The target was the copper chaperone PCu(A)C from Alphaproteobacteria: MTMLARFGAALLALAALSGPALADGPVTVTAAWARAGAPTAKAGAAFLTVTNTGAEPDRLVSAQTPVADKAELHTHLMDNGVMKMRAVDSIDVAPGAPVTLKPGGLHVMLMGLKQPLTEGSRFPVTLTFDKAGAVTVEVTVQGAAAMGPAH

The starting design was an 84-residue minibinder: ESEIEKKIRRIARLANKALRLIKELEGDSEELKNEVFERFKSKINLLADVKEFYRDDDNDIIEVEFEYGGKTYSLYATPEDEDD

Computed backbone of the complex, before any changes:
């Protein structure tokens, strides 16, 4: 498998920078991206896809990143006719179909950004799962109008 | 600074102002806070086609998704985002 092996070369670079704590279990996180924000913004959102190839369900229970004071798992909802966002306790990751965090849906909310999210920059996010433990991925900041990760 | 960068800055400033005004109405009716929220959505619609306009009352954040030139943009505003 040449594409996965060379795709793994980019992932290997990320893994080397992240250290030995990579989770090797059935839960993987891919396609991690964010939109560039306004230069003075102190909040942003990251998006990603979680795949569980194991036999047992897992749950994404938290996120953290050195680039923000706080990261939360969030969703969008309607409350008394007003469109709102709020935190969720966890995101179920059932075996099989991937779970995609995307604009307008579930997302990792970044609060208290130390620097604005600038197109072309990269930053780490550590996702913690009930069973798989901590998984660290590199988020790539795309343009302000991006609809998905870079290919 | 490009036209879209100028527009993003203007929209962010309006969203930040809405959020700060809503914070000042802490203790007032939810109806009054919603009215301010909707009035600022209308102001932002004068600059770009607002598709989604959300607030997070727990974290003091407003999300704006708008369409301009056939592309969809998003931004997140907090009270601390002022142009300074």

The site combined the target's strands and neighboring loops. The binder's first strand paired with the backbone of target Met83 and Met85, its second lay against target His76, Met85, Met109 and Met111, and its third reached target Arg35 and the small residues Ala43, Gly44 and Ala45. All structures and binding effects described here came from computation, not experiment. Each candidate carried one replacement in the binder and was compared with the reference, the best design up to that point.

## Candidate 1: Leu46Glu

Glutamate in place of Leu46 scored level with the reference, the starting design. Neither side chain made a lasting target contact from this position in the second helix, which probably explained the tolerance for a new charge.

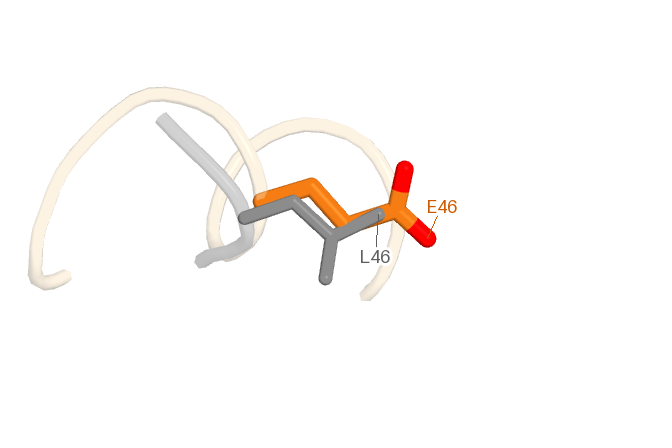
Glutamate (new, orange) in place of Leu46 (old, gray), with no target residue, elsewhere blue, near enough to draw. The close-ups each come from a single predicted structure, whose polar contacts are dashed; some don't hold up in repeat predictions, and the text doesn't count them.

## Candidate 2: Arg55Trp

Tryptophan in place of Arg55 left the ranking about unchanged. This first-strand residue kept its backbone hydrogen bonds to target Met83 and Met85, and the ring rested against target Lys84, where arginine had brought a like charge. Removing that apparent repulsion gave no net advantage.

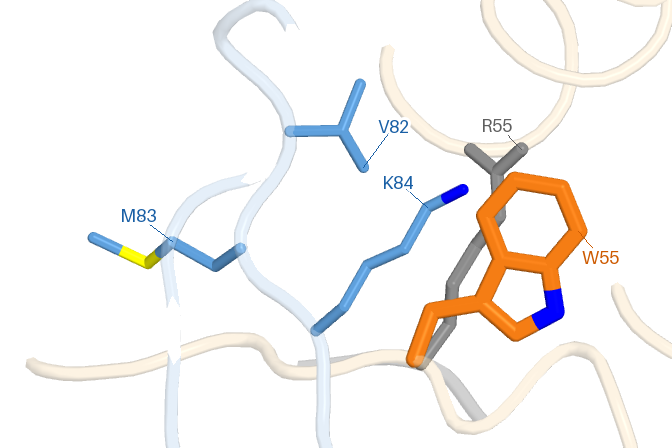
Tryptophan in place of Arg55, beside target Val82, Met83 and Lys84.

## Candidate 3: Arg55Tyr

Tyrosine in place of Arg55 ranked worse. It also removed the like charge, but did not settle against target Lys84, and it lost the backbone hydrogen bond to target Met83. Incomplete strand pairing may have contributed.

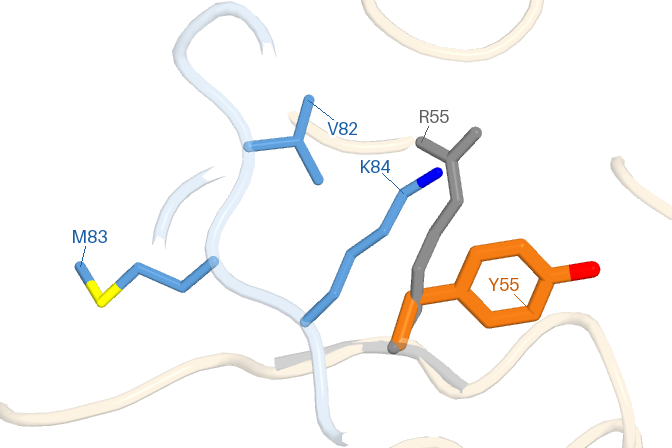
Tyrosine in place of Arg55, beside target Val82, Met83 and Lys84.

## Candidate 4: Ser74Thr

Threonine in place of Ser74 was computed to be neutral. Both hydroxyl-bearing residues hydrogen-bonded from the third strand to target Arg35. Threonine, larger by a methyl group, also leaned on that arginine, without evident benefit.

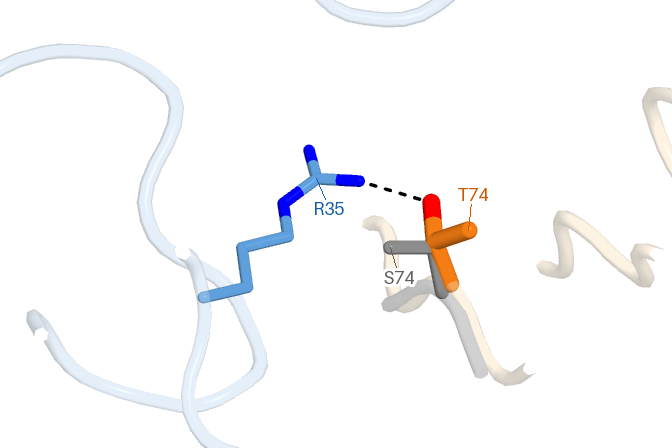
Threonine in place of Ser74, with target Arg35.

## Candidate 5: Glu80Asp

With aspartate in place of Glu80, the design ranked alongside the reference. This loop replacement preserved the negative charge and turned a glancing contact with target Lys42 into a closer one. Binder Glu82 also engaged target Thr40 and Lys42, but the extra contacts brought no gain.

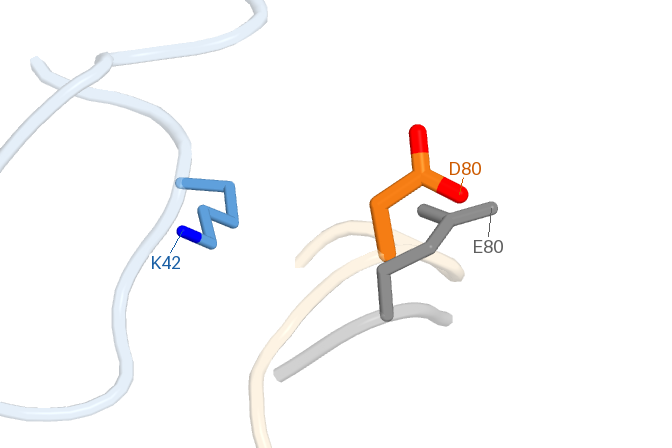
Aspartate in place of Glu80, with target Lys42.

## Candidate 6: Tyr76Ile

Isoleucine in place of Tyr76 scored far below the reference. From the third strand, tyrosine had covered target Ala43, Gly44, Ala45 and Met109; with isoleucine, the binder could not be placed reliably. Alanine and glycine offer a shallow surface, which plausibly suited a flat ring better than a branched aliphatic group.

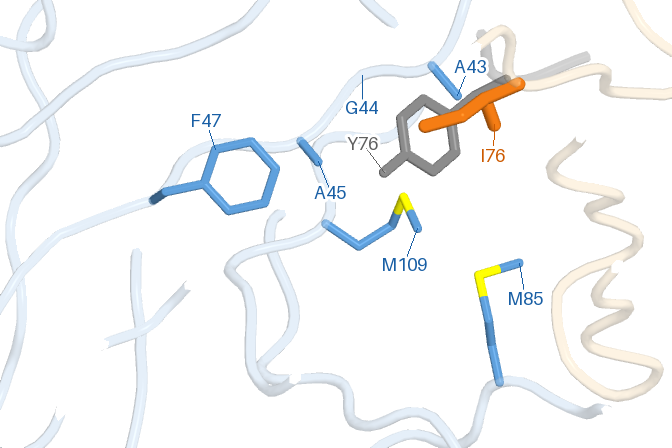
Isoleucine in place of Tyr76, with target Ala43, Gly44, Ala45 and Met109.

## Candidate 7: Tyr54Trp

Tryptophan in place of Tyr54 made no appreciable difference. The larger ring preserved this first-strand position's contacts with target His76, Met83, Lys84 and Met85 and extended to Leu77. Either aromatic residue seemed sufficient to cover the patch.

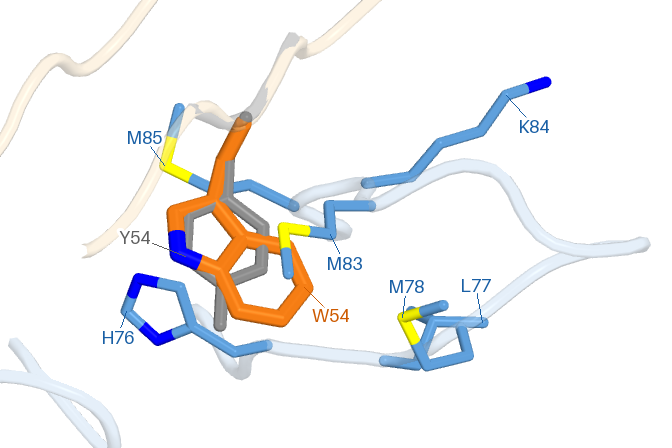
Tryptophan in place of Tyr54, among target His76, Leu77, Met83, Lys84 and Met85.

## Candidate 8: Asp56Ile

Isoleucine in place of Asp56 was computed to be unfavorable. Both residues met target Met85 from the first strand, but binder Ile61 now lost its contact with that methionine. Although isoleucine is ordinarily a good partner for methionine, here it may have disturbed existing packing.

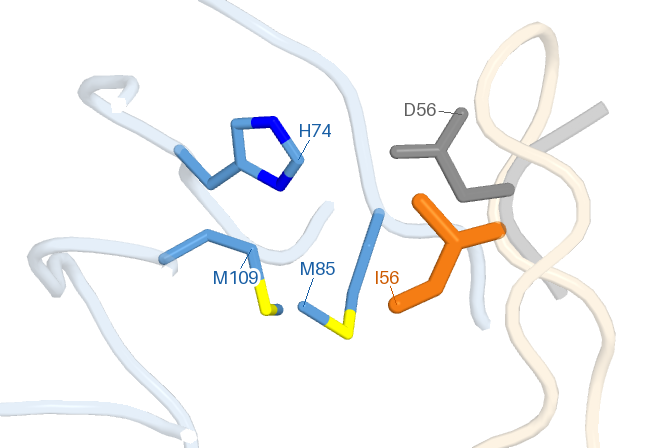
Isoleucine in place of Asp56, near target His74, Met85 and Met109.

## Candidate 9: Tyr76Asn

Asparagine in place of Tyr76 scored about the same as the reference. It retained contact with target Ala43, Gly44 and Met109, though not Ala45, so its planar amide may have partly imitated the ring. Elsewhere, hydrogen bonds to target Met83 and Glu72 disappeared, perhaps offset by gains that included a salt bridge from binder Asp57 to target Arg86.

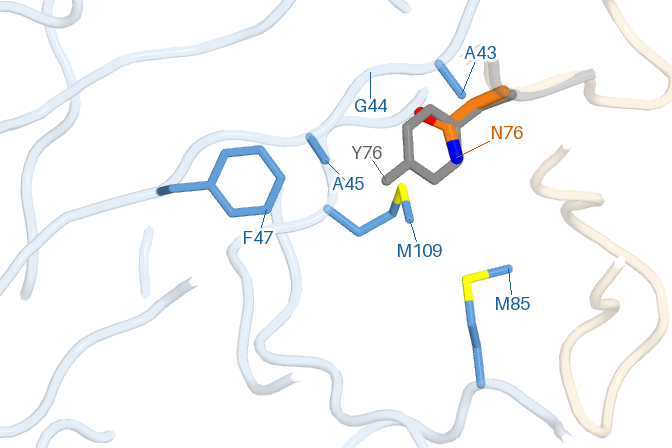
Asparagine in place of Tyr76, with target Ala43, Gly44, Ala45 and Met109.

## Candidate 10: Thr78Asn

Asparagine in place of Thr78 was neutral in the ranking. Threonine had only grazed target Lys42 and Ala43 from its loop, whereas asparagine lay against the lysine. Binder Asp57 gained a salt bridge to target Arg86, while binder Asn59 lost contact with target Glu72 and Met111, possibly an even exchange.

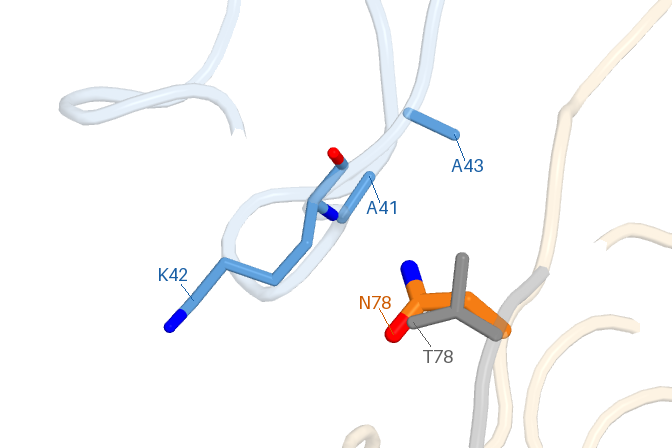
Asparagine in place of Thr78, near target Ala41, Lys42 and Ala43.

## Candidate 11: Glu63Asp

Aspartate in place of Glu63 ranked far worse. This second-strand residue still touched target Met85 but no longer hydrogen-bonded to target His76. Binder Phe37 and Tyr54 also lost contact with target Val82 and Met85, respectively. Since the charge was unchanged, the reach of glutamate's extra methylene probably mattered.

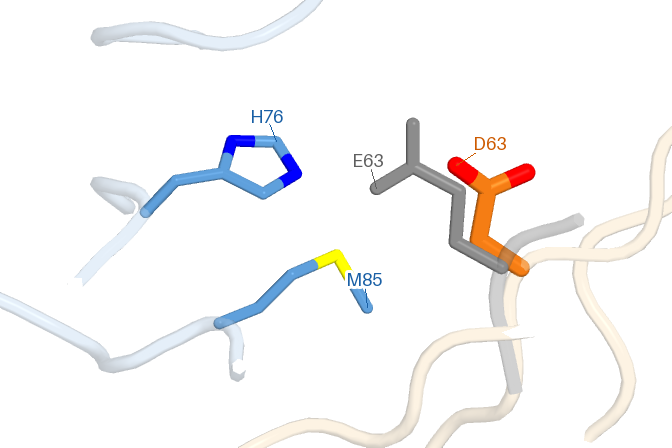
Aspartate in place of Glu63, with target His76 and Met85.

## Candidate 12: Tyr76Met

Methionine in place of Tyr76 was computed to be strongly unfavorable. No dependable arrangement of the complex emerged. A flexible hydrophobic chain apparently could not stand in for the ring over target Ala43 through Ala45.

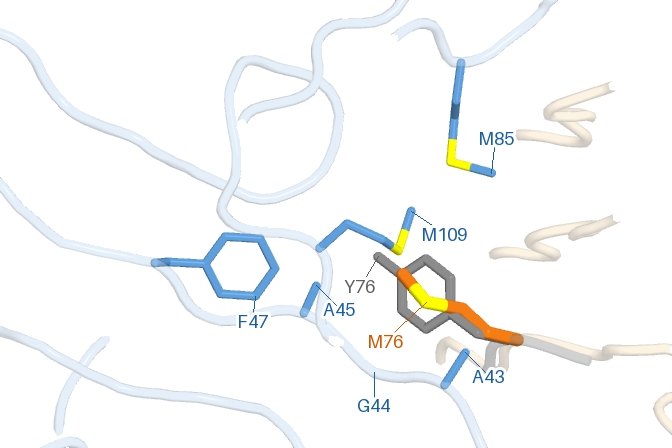
Methionine in place of Tyr76, with target Ala43, Gly44, Ala45 and Met109.

## Candidate 13: Tyr76Trp

Tryptophan in place of Tyr76 scored below the reference. It kept all of tyrosine's partners and added target Met85, so the contacts did not explain the decline. The bulkier ring may have fitted less comfortably.

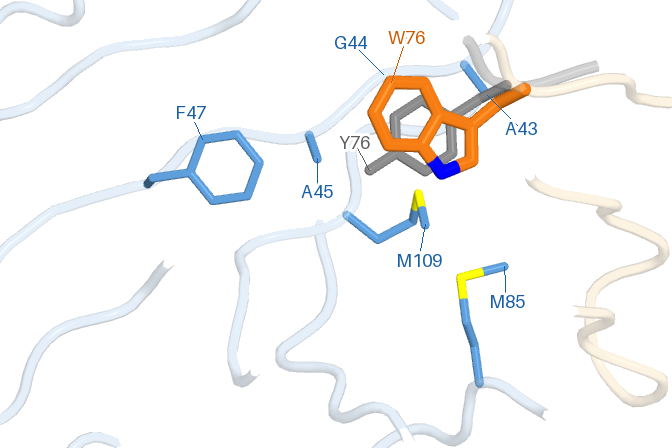
Tryptophan in place of Tyr76, with target Ala43, Gly44, Ala45, Met85 and Met109.

## Candidate 14: Ile4Leu

Leucine in place of Ile4 ranked on a par with the reference. Neither isomer held a target contact from this position in the first helix, consistent with the lack of effect.

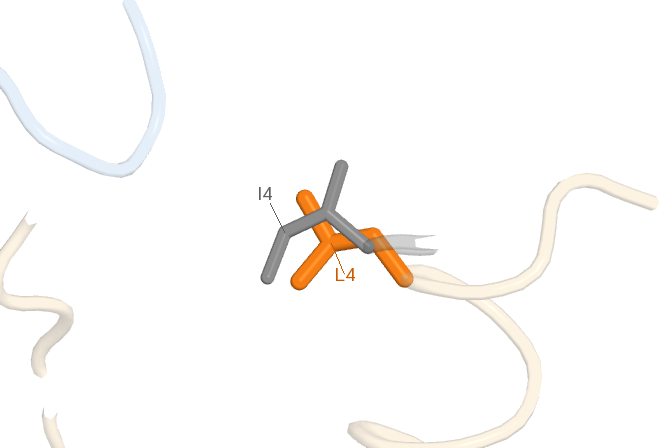
Leucine in place of Ile4, with no target residue close enough to show.

## Candidate 15: Asp56Val

With valine in place of Asp56, the design ranked worse. Valine still touched target Met85, but binder Ile61 again lost that contact. Binder Phe37 also parted from target Val82, and the backbone hydrogen bond to target Met83 disappeared. Together with isoleucine, valine suggested that a nonpolar, beta-branched side chain fitted poorly here.

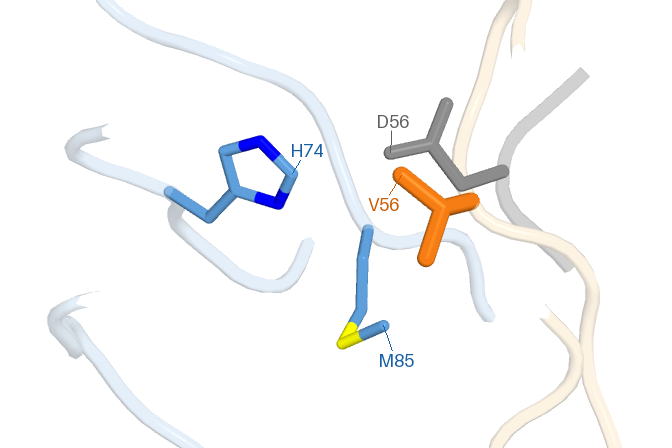
Valine in place of Asp56, near target His74 and Met85.

## Candidate 16: Tyr76Val

Valine in place of Tyr76 scored far below the reference, which was still the starting design. As with isoleucine and methionine, the binder's placement became uncertain. Only side chains bearing a planar group had maintained the contact around target Gly44, which pointed to shape more than hydrophobicity.

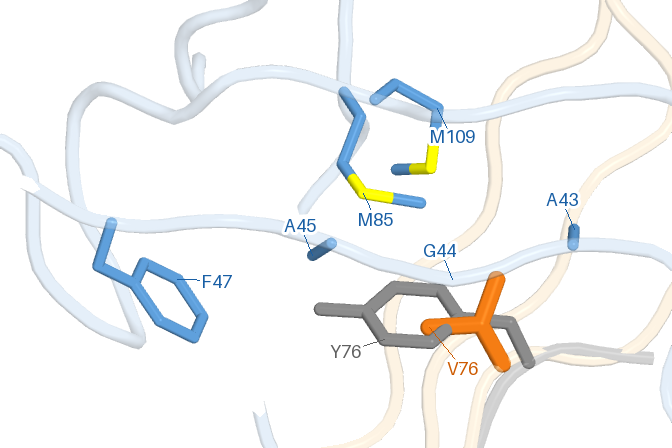
Valine in place of Tyr76, with target Ala43, Gly44, Ala45 and Met109.

## Candidate 17: Phe53Gln

Glutamine in place of Phe53 ranked better, and this candidate became the reference. Both residues merely brushed target Met83 from the first strand. Elsewhere, binder Glu80 closed on target Lys42, and binder Glu82 formed a backbone hydrogen bond with target Thr40. That bond had also appeared in neutral and unfavorable candidates, so the cause of the gain remained unclear.

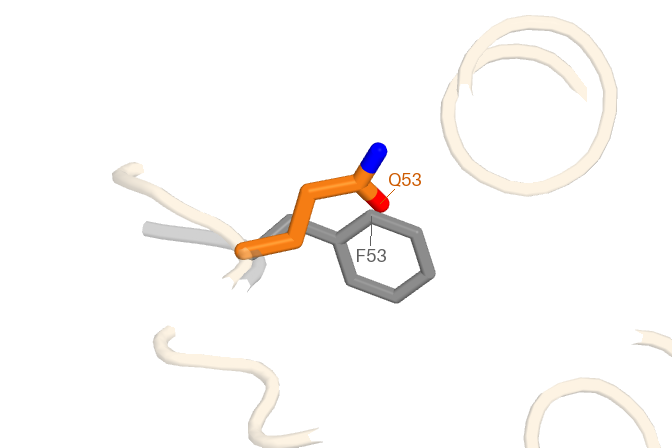
Glutamine in place of Phe53, with no target residue close enough to show.

## Candidate 18: Pro79Leu

Leucine in place of Pro79 scored above the new reference and was carried forward with Gln53. Neither loop residue contacted the target consistently, but neighboring binder Thr78 now rested on target Ala43. Releasing proline's backbone constraint may have let the loop fit more closely.

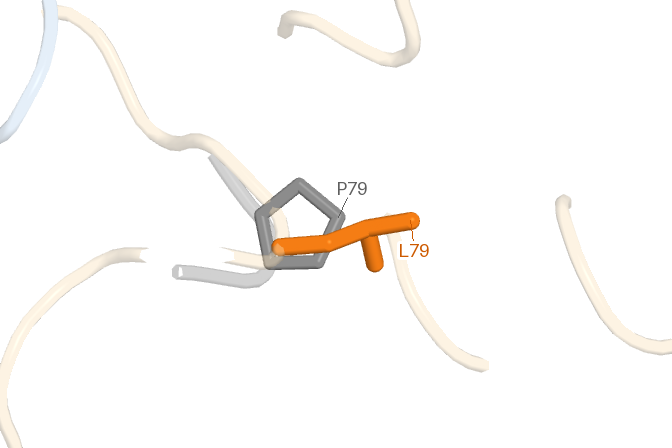
Leucine in place of Pro79, with no target residue close enough to show.

## Candidate 19: Asp81Ala

Alanine in place of Asp81 was computed to be unfavorable and was not kept. Aspartate had hydrogen-bonded to the backbone of target Lys42, whereas alanine only skimmed target Thr40. Binder Glu82 also lost its backbone bond to that threonine and its packing and salt bridge with the lysine, suggesting that Asp81 had anchored the loop.

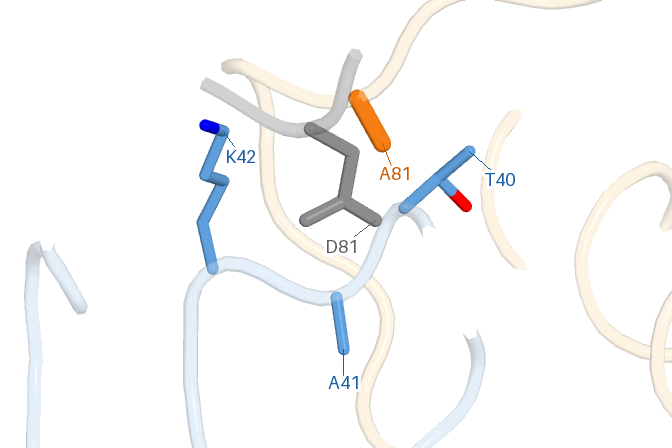
Alanine in place of Asp81, near target Thr40, Ala41 and Lys42.

## The resulting design

The best design was candidate 18, carrying Gln53 and Leu79: ESEIEKKIRRIARLANKALRLIKELEGDSEELKNEVFERFKSKINLLADVKEQYRDDDNDIIEVEFEYGGKTYSLYATLEDEDD

It ranked far better than the starting design, and its interface was predicted with confidence.

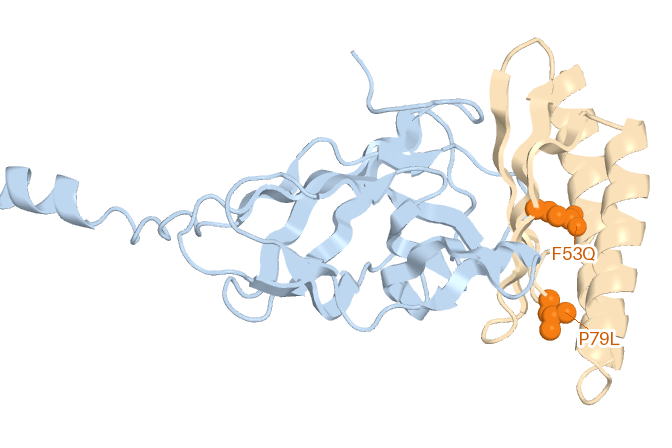
The final complex, with the target pale blue, the binder pale orange, and binder Gln53 and Leu79 as orange spheres.

The predictions favored a binder whose first strand paired through residue 55 with target Met83 and Met85, supported by tyrosine or tryptophan at binder position 54 and by binder Ile61 among the target's methionines. They favored glutamate at binder position 63, long enough to reach target His76, and a planar side chain of moderate size, tyrosine or asparagine, at binder position 76. Near target Lys42, they favored the hydrogen-bonding aspartate at binder position 81.

Aliphatic residues at binder position 76 and a shortened acid at 63 carried the largest predicted penalties. Tryptophan at 76, isoleucine or valine at 56, tyrosine at 55 and alanine at 81 were also disfavored. Added contacts alone did not reliably help: the predictions favored keeping the central interface intact, with glutamine at 53 and leucine at 79 on its margins.